Changing a nanobody at its interface with a DUF427 protein

The target was a DUF427 domain-containing protein from Devosiaceae: MAQQQCLDKDIKIRPAEGRVHVFFDDAEIISSTRALELDEEGCPLRLYIPLEDIRPDLLLDSDTKTTCPYKGEANYFNLRSATATAEDAAWYYPEPCPLVEDIRHHVAFYGDRVRFERSEI

The starting nanobody was: QVQLQESGGGLVQAGGSLRLSCKASGISLSSYWNTWYRQAPGKERELVALILTATLPSTVDSVKGRFTISRDNVQNTVYLEMNNLKPEDTAVYYCNARPRKSPQQYWGQGTQVTVSS

The two are predicted to dock like this:
């Protein structure tokens, strides 16, 4: 069935400058030069990382799904390292609403579950 | 018993094409995340392409536009179509399958691709 709720909102998406480093359990798990910043009114700034910049062994599918009226239905991943697991720590939109098409194939992480750093390329 | 068997590698001149195959037994690849990796001598194994869902095939930047990953669920086989090959694509290519909700990975033995200039 097609999604029926893609409401309009002030959402801006732009390339993140530099290299984005993501740390989990004090270890760097992601290094990407192609992250996107999603700036949604009333929400924290979110970094969206291309899926191909994330090692698949860090991610496990979760059965959790949520619906955002502006972005679509989100699927979730649990994040796993050698020493720690964080349930529902990451999400993506397999069929994003048109307003946010650019985050297709990207994964976002909660800032209280991972630490972000940036460096110049 | 789970087995992944790569084939289709070989020696090819720059600009040429190869199609790698990874046939699986003991699992249904459609229920798994499917990935191609490569490893050149003296380098770390690196991701090349992956399929997580029917709508999320992806390739890394260095091969974008040249390599395509696909899966045939009837043949239980994952493919890597490699076009416009370059000497830097020379490596052993490995097929990987991993369950969606478990970290256990299955690896093939690898197939050598050698691209001459």
């Amino acid at each position: 069935m097609a999604q029926q709720q893609c409401l309009d909102k002030d959402i801006k998406i732009r390339p993140a400058e530099g290299r984005v480093h993501v740390f989990f359990d004090d270890a760097e798990i992601i290094s990407s030069t192609r992250a996107l910043e999603l700036d949604e009114e009333g929400c924290p700034l979110r970094l969206y990382i291309p899926l191909e910049d994330i090692r698949p062994d860090l991610l496990l599918d979760s059965d959790t799904k949520t619906t955002c009226p502006y972005k679509g239905e989100a699927n979730y991943f649990n994040l796993r390292s050698a020493t720690a697991t964080a349930e529902d720590a990451a999400w993506y939109y397999p069929e994003p609403c048109p307003l946010v098409e650019d985050i297709r194939h990207h994964v976002a992480f909660y800032g209280d579950r991972v630490r972000f750093e940036r460096s110049e390329i | 018993q789970v087995q992944l068997q790569e084939s289709g590698g070989g020696l090819v001149q720059a600009g040429g094409s190869l199609r790698l195959s990874c046939k699986a037994s003991g699992i249904s690849l459609s229920s798994y995340w499917n990935t191609w990796y490569r490893q050149a001598p003296g380098k770390e194994r690196e991701l090349v392409a992956l399929i997580l869902t029917a709508t999320l095939p992806s390739t890394v930047d260095s091969v974008k536009g040249r390599f395509t990953i696909s899966r045939d669920n009837v043949q239980n086989t994952v493919y890597l179509e490699m076009n416009n090959l370059k000497p830097e694509d020379t490596a052993v290519y490995y097929c990987n399958a991993r369950p969606r909700k478990s970290p256990q990975q299955y690896w093939g033995q690898g197939t050598q691709v050698t691209v001459s200039s």

The site combined a hydrophobic patch (target Leu51, Pro56, Leu59 and Phe77) with acidic residues (target Glu52, Asp61 and Asp63). The binder's CDR1 rested on the patch, CDR2 lay against target Leu51, Glu52 and His105, and CDR3 paired basic side chains with the two aspartates. Numbering is sequential along each chain, not an antibody scheme.

Every verdict on binding here was computed from a predicted structure, and nothing was measured. Each step changed the template, meaning the best binder so far, and was compared with it.

1. Threonine 55 to serine, leucine 56 to isoleucine and serine 102 to asparagine made predicted affinity fall sharply. Binder Leu56 had rested against target His105, while the other two only grazed the surface. The variant could not be placed reliably, so the cause stayed unclear.

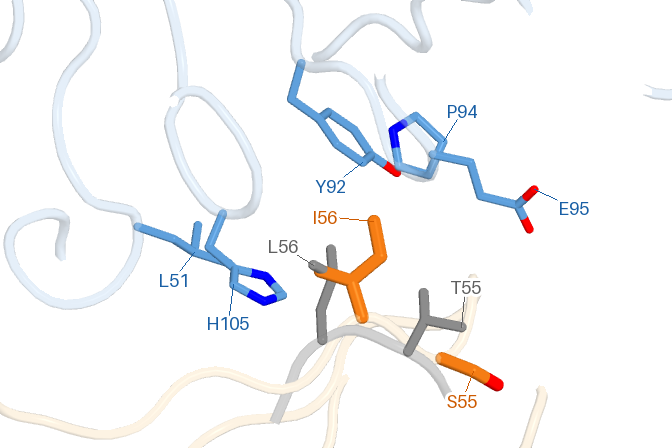
Leucine 56 to isoleucine and threonine 55 to serine near target Glu95 and His105, with old side chains gray, new ones orange and target residues blue. Here and below, any dashes link polar atoms that lie close in one sampled model; the discussion ignores those that don't recur across predictions.

2. Serine 58 to phenylalanine, arginine 98 to glutamine and proline 103 to histidine were predicted to be very harmful. The replaced residues had supplied, respectively, a hydrogen bond to target Glu52, hydrogen bonds to the backbone of target Pro56 and Leu59, and contact with target Arg80. No dependable model showed which mattered most.

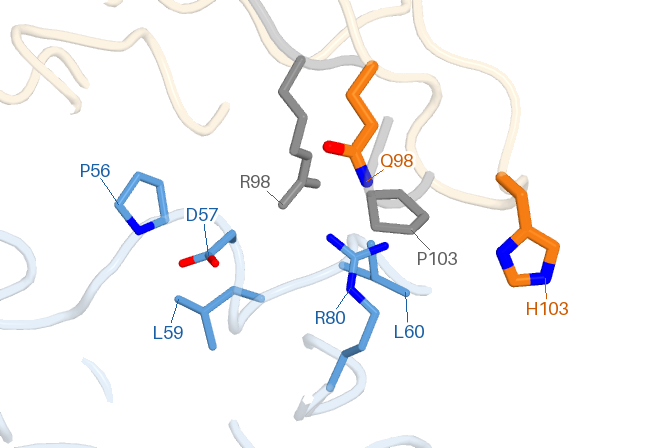
Arginine 98 to glutamine and proline 103 to histidine near target Pro56, Leu59 and Arg80.

3. With serine 58 to alanine, predicted affinity rose, and this became the template. A hydrogen bond to target Glu52 gave way to simple packing, and binder Asp61 no longer sat close to that glutamate. Easing the repulsion between two acids may have been worth more than the lost bond.

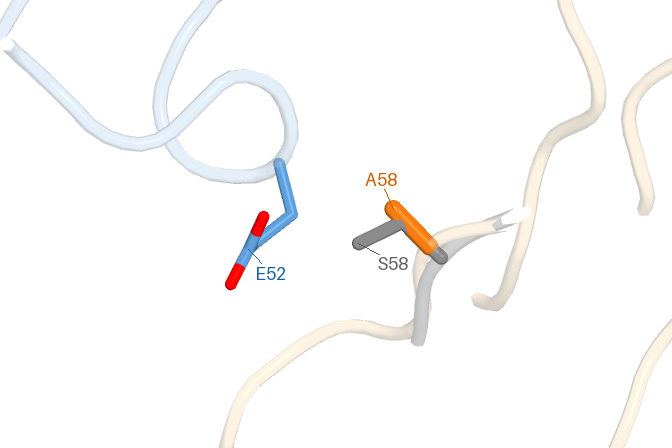
Serine 58 to alanine beside target Glu52.

4. Leucine 56 to valine, arginine 98 to tryptophan and arginine 100 to histidine were predicted to be strongly deleterious. No convincing complex emerged. Binder Arg100 had formed a salt bridge with target Asp61, which a shorter, mostly neutral histidine would struggle to keep, though the other changes could also have been responsible.

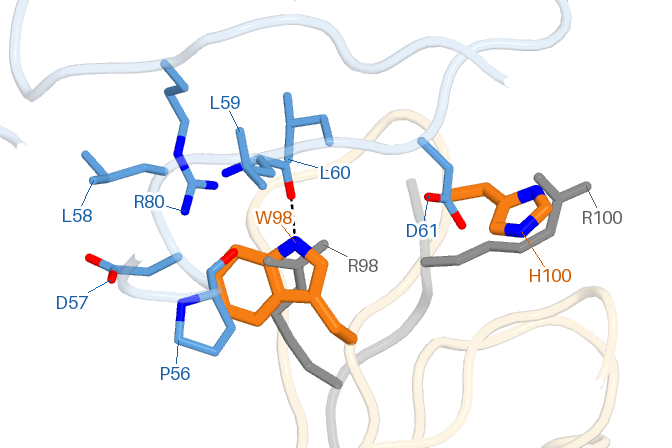
Arginine 98 to tryptophan and arginine 100 to histidine near target Pro56, Leu59 and Asp61.

5. Leucine 56 to aspartate sent predicted affinity steeply down. The leucine had leaned on target His105, and this single change left the binding mode uncertain. That suggested a need for a nonpolar side chain here, since burying a carboxylate means stripping away tightly held water.

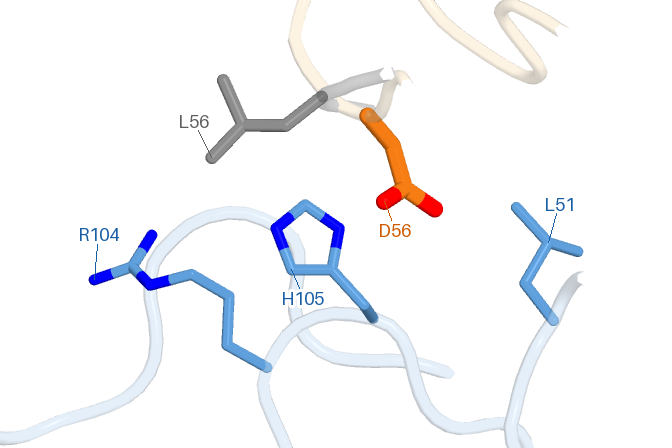
Leucine 56 to aspartate, laid onto the template's pose, near target Leu51 and His105.

6. Lysine 101 to methionine and serine 102 to tryptophan were predicted to be very harmful. Methionine could not preserve the lysine's salt bridge to target Asp63, and tryptophan added bulk where serine had just brushed target Leu60. Either might explain the result, but there was no trustworthy structure to inspect.

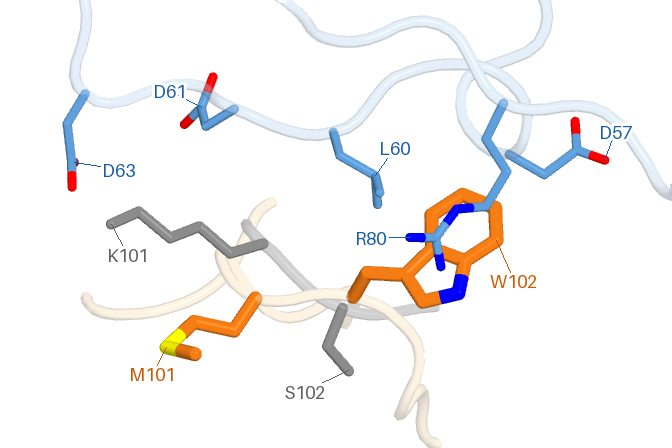
Lysine 101 to methionine and serine 102 to tryptophan, laid onto the template's pose, near target Leu60 and Asp63.

7. After tryptophan 33 to histidine, alanine 58 to isoleucine and proline 103 to alanine, predicted affinity fell a long way. Binder Trp33 had covered target Leu59, Asp61 and Phe77. A smaller ring there, or crowding of target Glu52 by isoleucine, may have been why the variant found no clear fit.

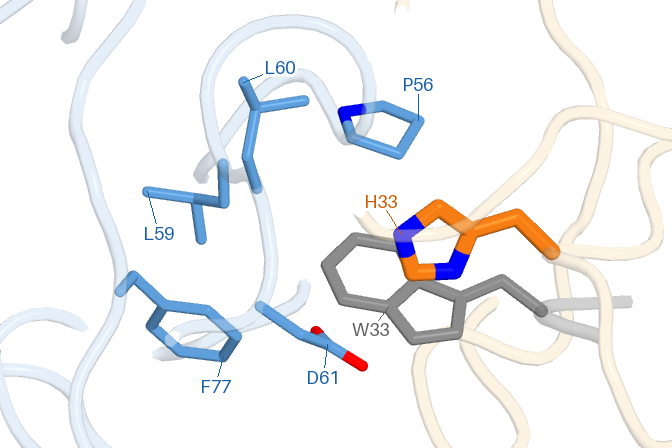
Tryptophan 33 to histidine near target Leu59, Asp61 and Phe77.

8. Leucine 56 to methionine, threonine 59 to serine and arginine 100 to lysine were predicted to be deleterious. Methionine kept target His105 and also reached target Tyr92 and Pro94, while binder position 59 stayed peripheral. Lysine lost the salt bridge to target Asp61, the most visible cost.

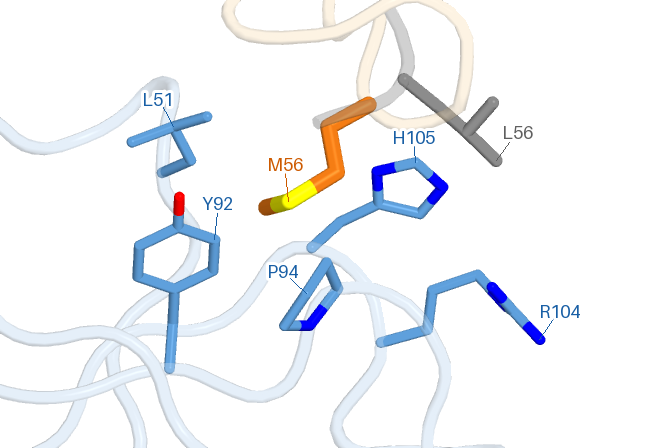
Leucine 56 to methionine near target Tyr92, Pro94 and His105.

9. Arginine 100 to lysine, on its own, made predicted affinity fall. Packing and the backbone hydrogen bond with target Asp61 survived, but the salt bridge again disappeared. Positive charge alone was apparently insufficient, and arginine's longer reach and forked guanidinium group probably suited this carboxylate better.

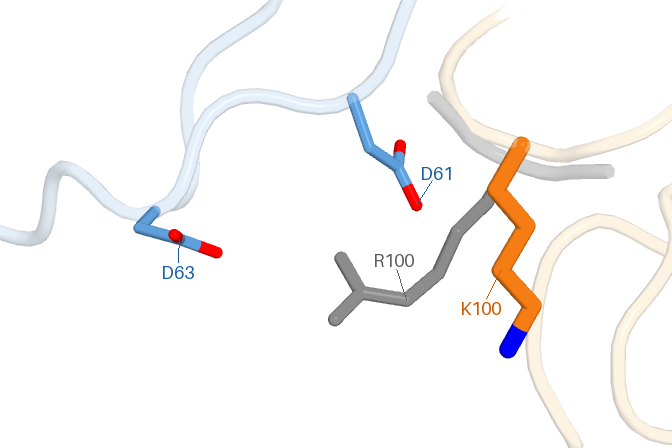
Arginine 100 to lysine near target Asp61 and Asp63.

10. Threonine 55 to lysine and proline 57 to isoleucine were predicted to be beneficial, and both entered the template. Lysine reached target Pro94 and Glu95, where threonine had made no lasting contact. Binder Ile57 formed a backbone hydrogen bond to target His105, plausibly through the amide hydrogen that proline lacks. Binder Leu56 also gained target Phe77. Neither change could be credited alone.

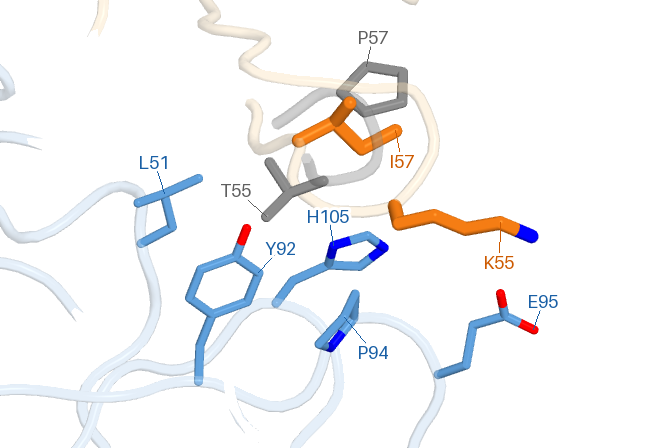
Threonine 55 to lysine and proline 57 to isoleucine near target Pro94, Glu95 and His105.

11. Threonine 35 to glutamine, arginine 98 to asparagine and proline 103 to glutamate brought a large fall in predicted affinity. Asparagine was probably too short to reproduce arginine's bonds to the target backbone. Glutamate might have paired with target Arg80, but the complex was too uncertain to tell.

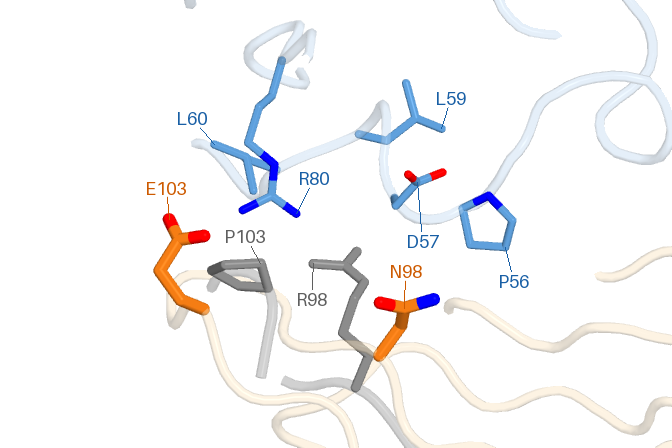
Arginine 98 to asparagine and proline 103 to glutamate near target Pro56, Leu59 and Arg80.

12. Leucine 50 to tyrosine, alanine 58 to methionine and serine 102 to methionine were predicted to be highly deleterious. Binder Tyr50 still met target Leu51, but binder Met58 and Trp33 lost it. Packing against target Pro94 and Phe77 thinned, and binder Asp61 again approached target Glu52. The larger side chains seemed to have pushed CDR2 out of position.

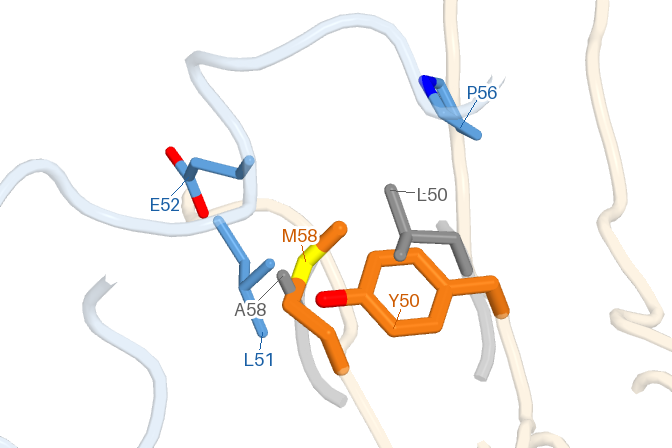
Alanine 58 to methionine and leucine 50 to tyrosine near target Leu51 and Glu52.

13. With leucine 56 to proline, predicted affinity fell sharply. Leucine by now lay against target Leu51, Phe77 and Tyr92. Proline kept the tyrosine and touched target Pro94 but abandoned the other two, suggesting that its short, rigid ring could not fill the hydrophobic patch.

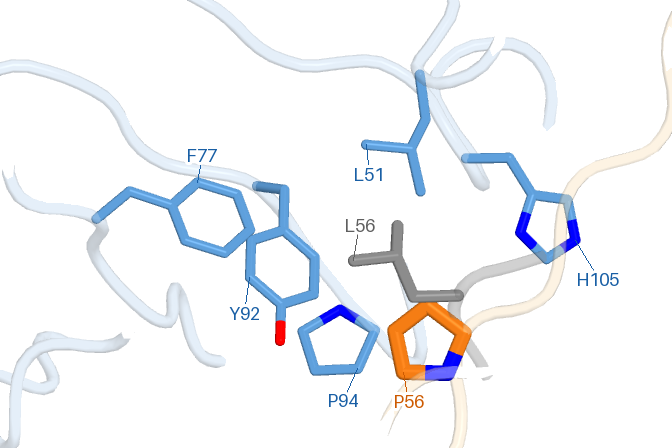
Leucine 56 to proline near target Leu51, Phe77, Tyr92 and Pro94.

14. Tryptophan 33 to tyrosine was predicted to be helpful and was carried forward. The new ring gave up target Leu51 and Phe77 but kept target Leu59 and hydrogen-bonded to both the backbone and side chain of target Asp61. Binder Leu52 regained target Leu51. A ring tipped with a hydroxyl seemed well matched to this border between nonpolar and polar surface.

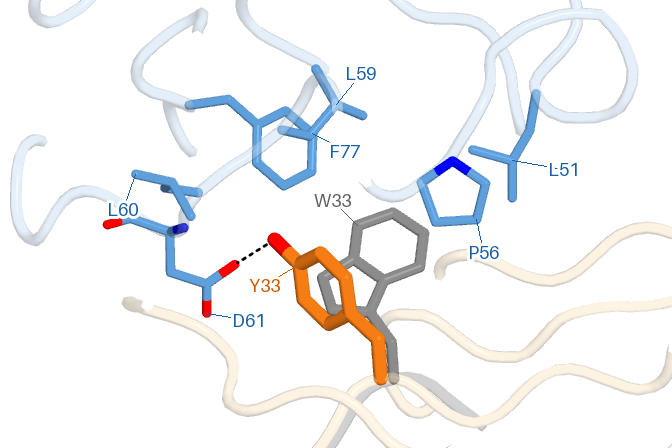
Tryptophan 33 to tyrosine near target Leu59, Asp61 and Phe77.

15. Leucine 52 to tyrosine and alanine 58 to serine made predicted affinity fall. Both added contacts, the tyrosine with target Leu59 and Phe77 and the serine through a hydrogen bond to target Glu52. However, binder Tyr33 lost its packing against target Leu59 and Asp61, along with its bond to that aspartate's backbone. The two tyrosines may have competed for space.

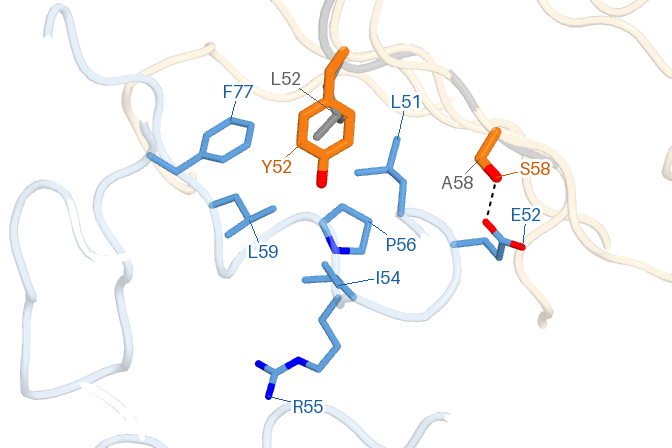
Leucine 52 to tyrosine and alanine 58 to serine near target Glu52, Leu59 and Phe77.

16. Threonine 53 to histidine and leucine 56 to methionine were predicted to be neutral, so the template stood. Histidine hydrogen-bonded to target Asp61 and Tyr92. Methionine retained most of leucine's contacts but lost target Phe77, which binder Leu52 picked up. Gains and losses may have cancelled.

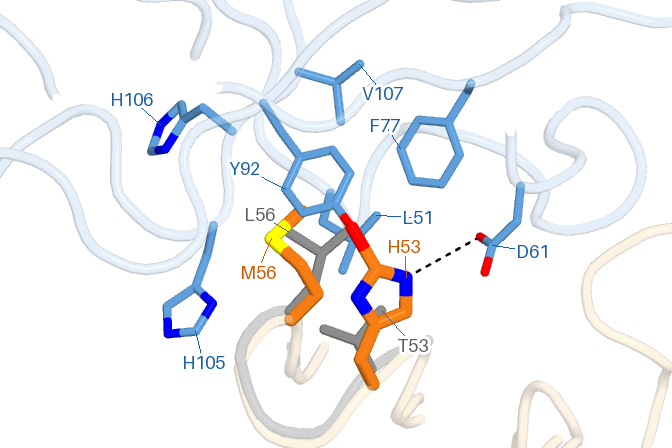
Leucine 56 to methionine and threonine 53 to histidine near target Asp61, Phe77 and Tyr92.

17. After threonine 53 to serine, arginine 98 to leucine and proline 99 to glycine, predicted affinity rose, and all three joined the template. Serine hydrogen-bonded to target Tyr92, and leucine traded arginine's hydrogen bonds for packing against target Pro56 and Asp57. Binder Tyr33 added a bond to the target Leu59 backbone, and binder Leu50 reached target Pro56. Glycine had no persistent contact but perhaps let CDR3 settle. The separate contributions remained unknown.

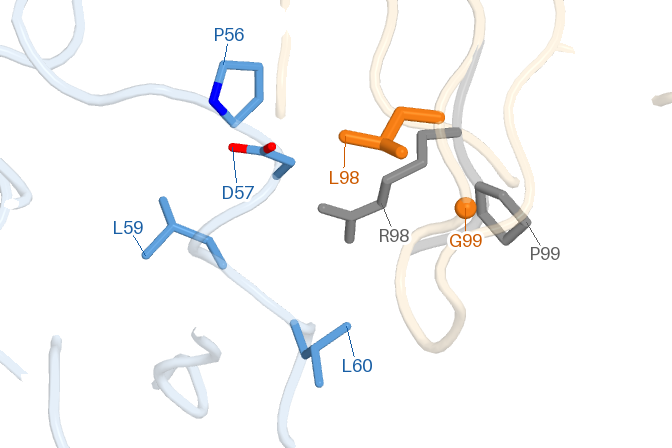
Arginine 98 to leucine and proline 99 to glycine near target Pro56, Asp57 and Leu59.

18. Isoleucine 57 to valine was predicted to be harmless, with no gain, and was not kept. The hydrogen bond to target His105 persisted, as expected for an interaction made by the binder's backbone.

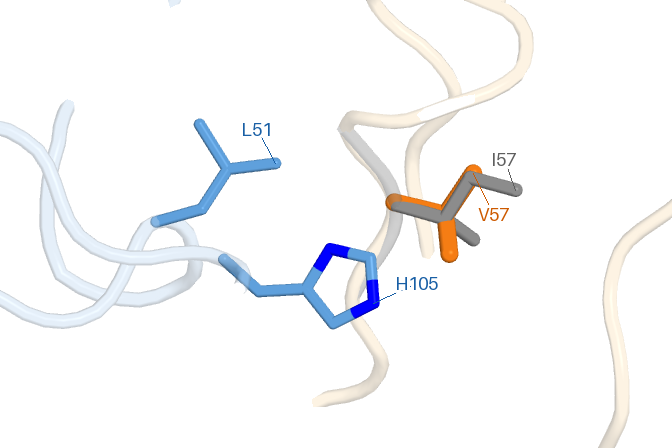
Isoleucine 57 to valine near target Leu51 and His105.

The best design came from step 17 and included the changes from steps 3, 10 and 14, with predicted affinity far above the start: QVQLQESGGGLVQAGGSLRLSCKASGISLSSYYNTWYRQAPGKERELVALILSAKLIATVDSVKGRFTISRDNVQNTVYLEMNNLKPEDTAVYYCNALGRKSPQQYWGQGTQVTVSS

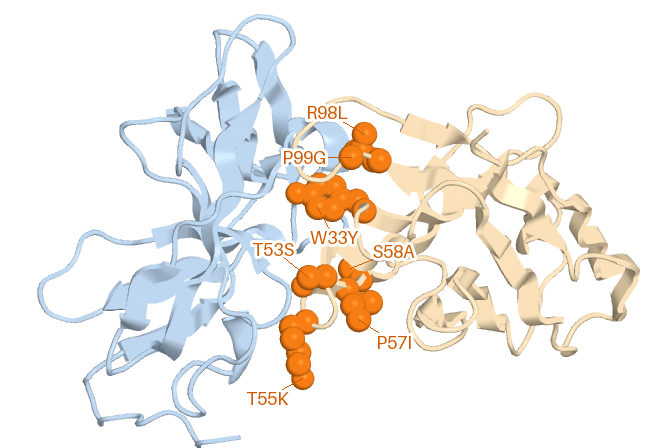
The final complex, with the target pale blue, the binder pale orange and side chains that differ from the start as orange spheres.

For this target, the predictions favored aliphatic cover over the hydrophobic patch: binder Leu50, Leu52 and Leu56 around target Leu51, with the last also reaching target Phe77, and binder Leu98 on target Pro56. They favored polar partners at the acidic edge, with binder Tyr33 and Arg100 on target Asp61 and binder Lys101 on target Asp63. A small alanine suited binder position 58. Binder Ser53, Lys55 and a non-proline residue at 57 extended the interface to target Tyr92, Glu95 and His105, although these, like Leu98, were introduced only in combinations.

The predictions argued against aspartate or proline at binder position 56 and lysine at 100. Less certainly, they disfavored extra bulk at binder positions 50, 52 and 58, loss of the charge at 101, and arrangements that brought binder Asp61 close to target Glu52.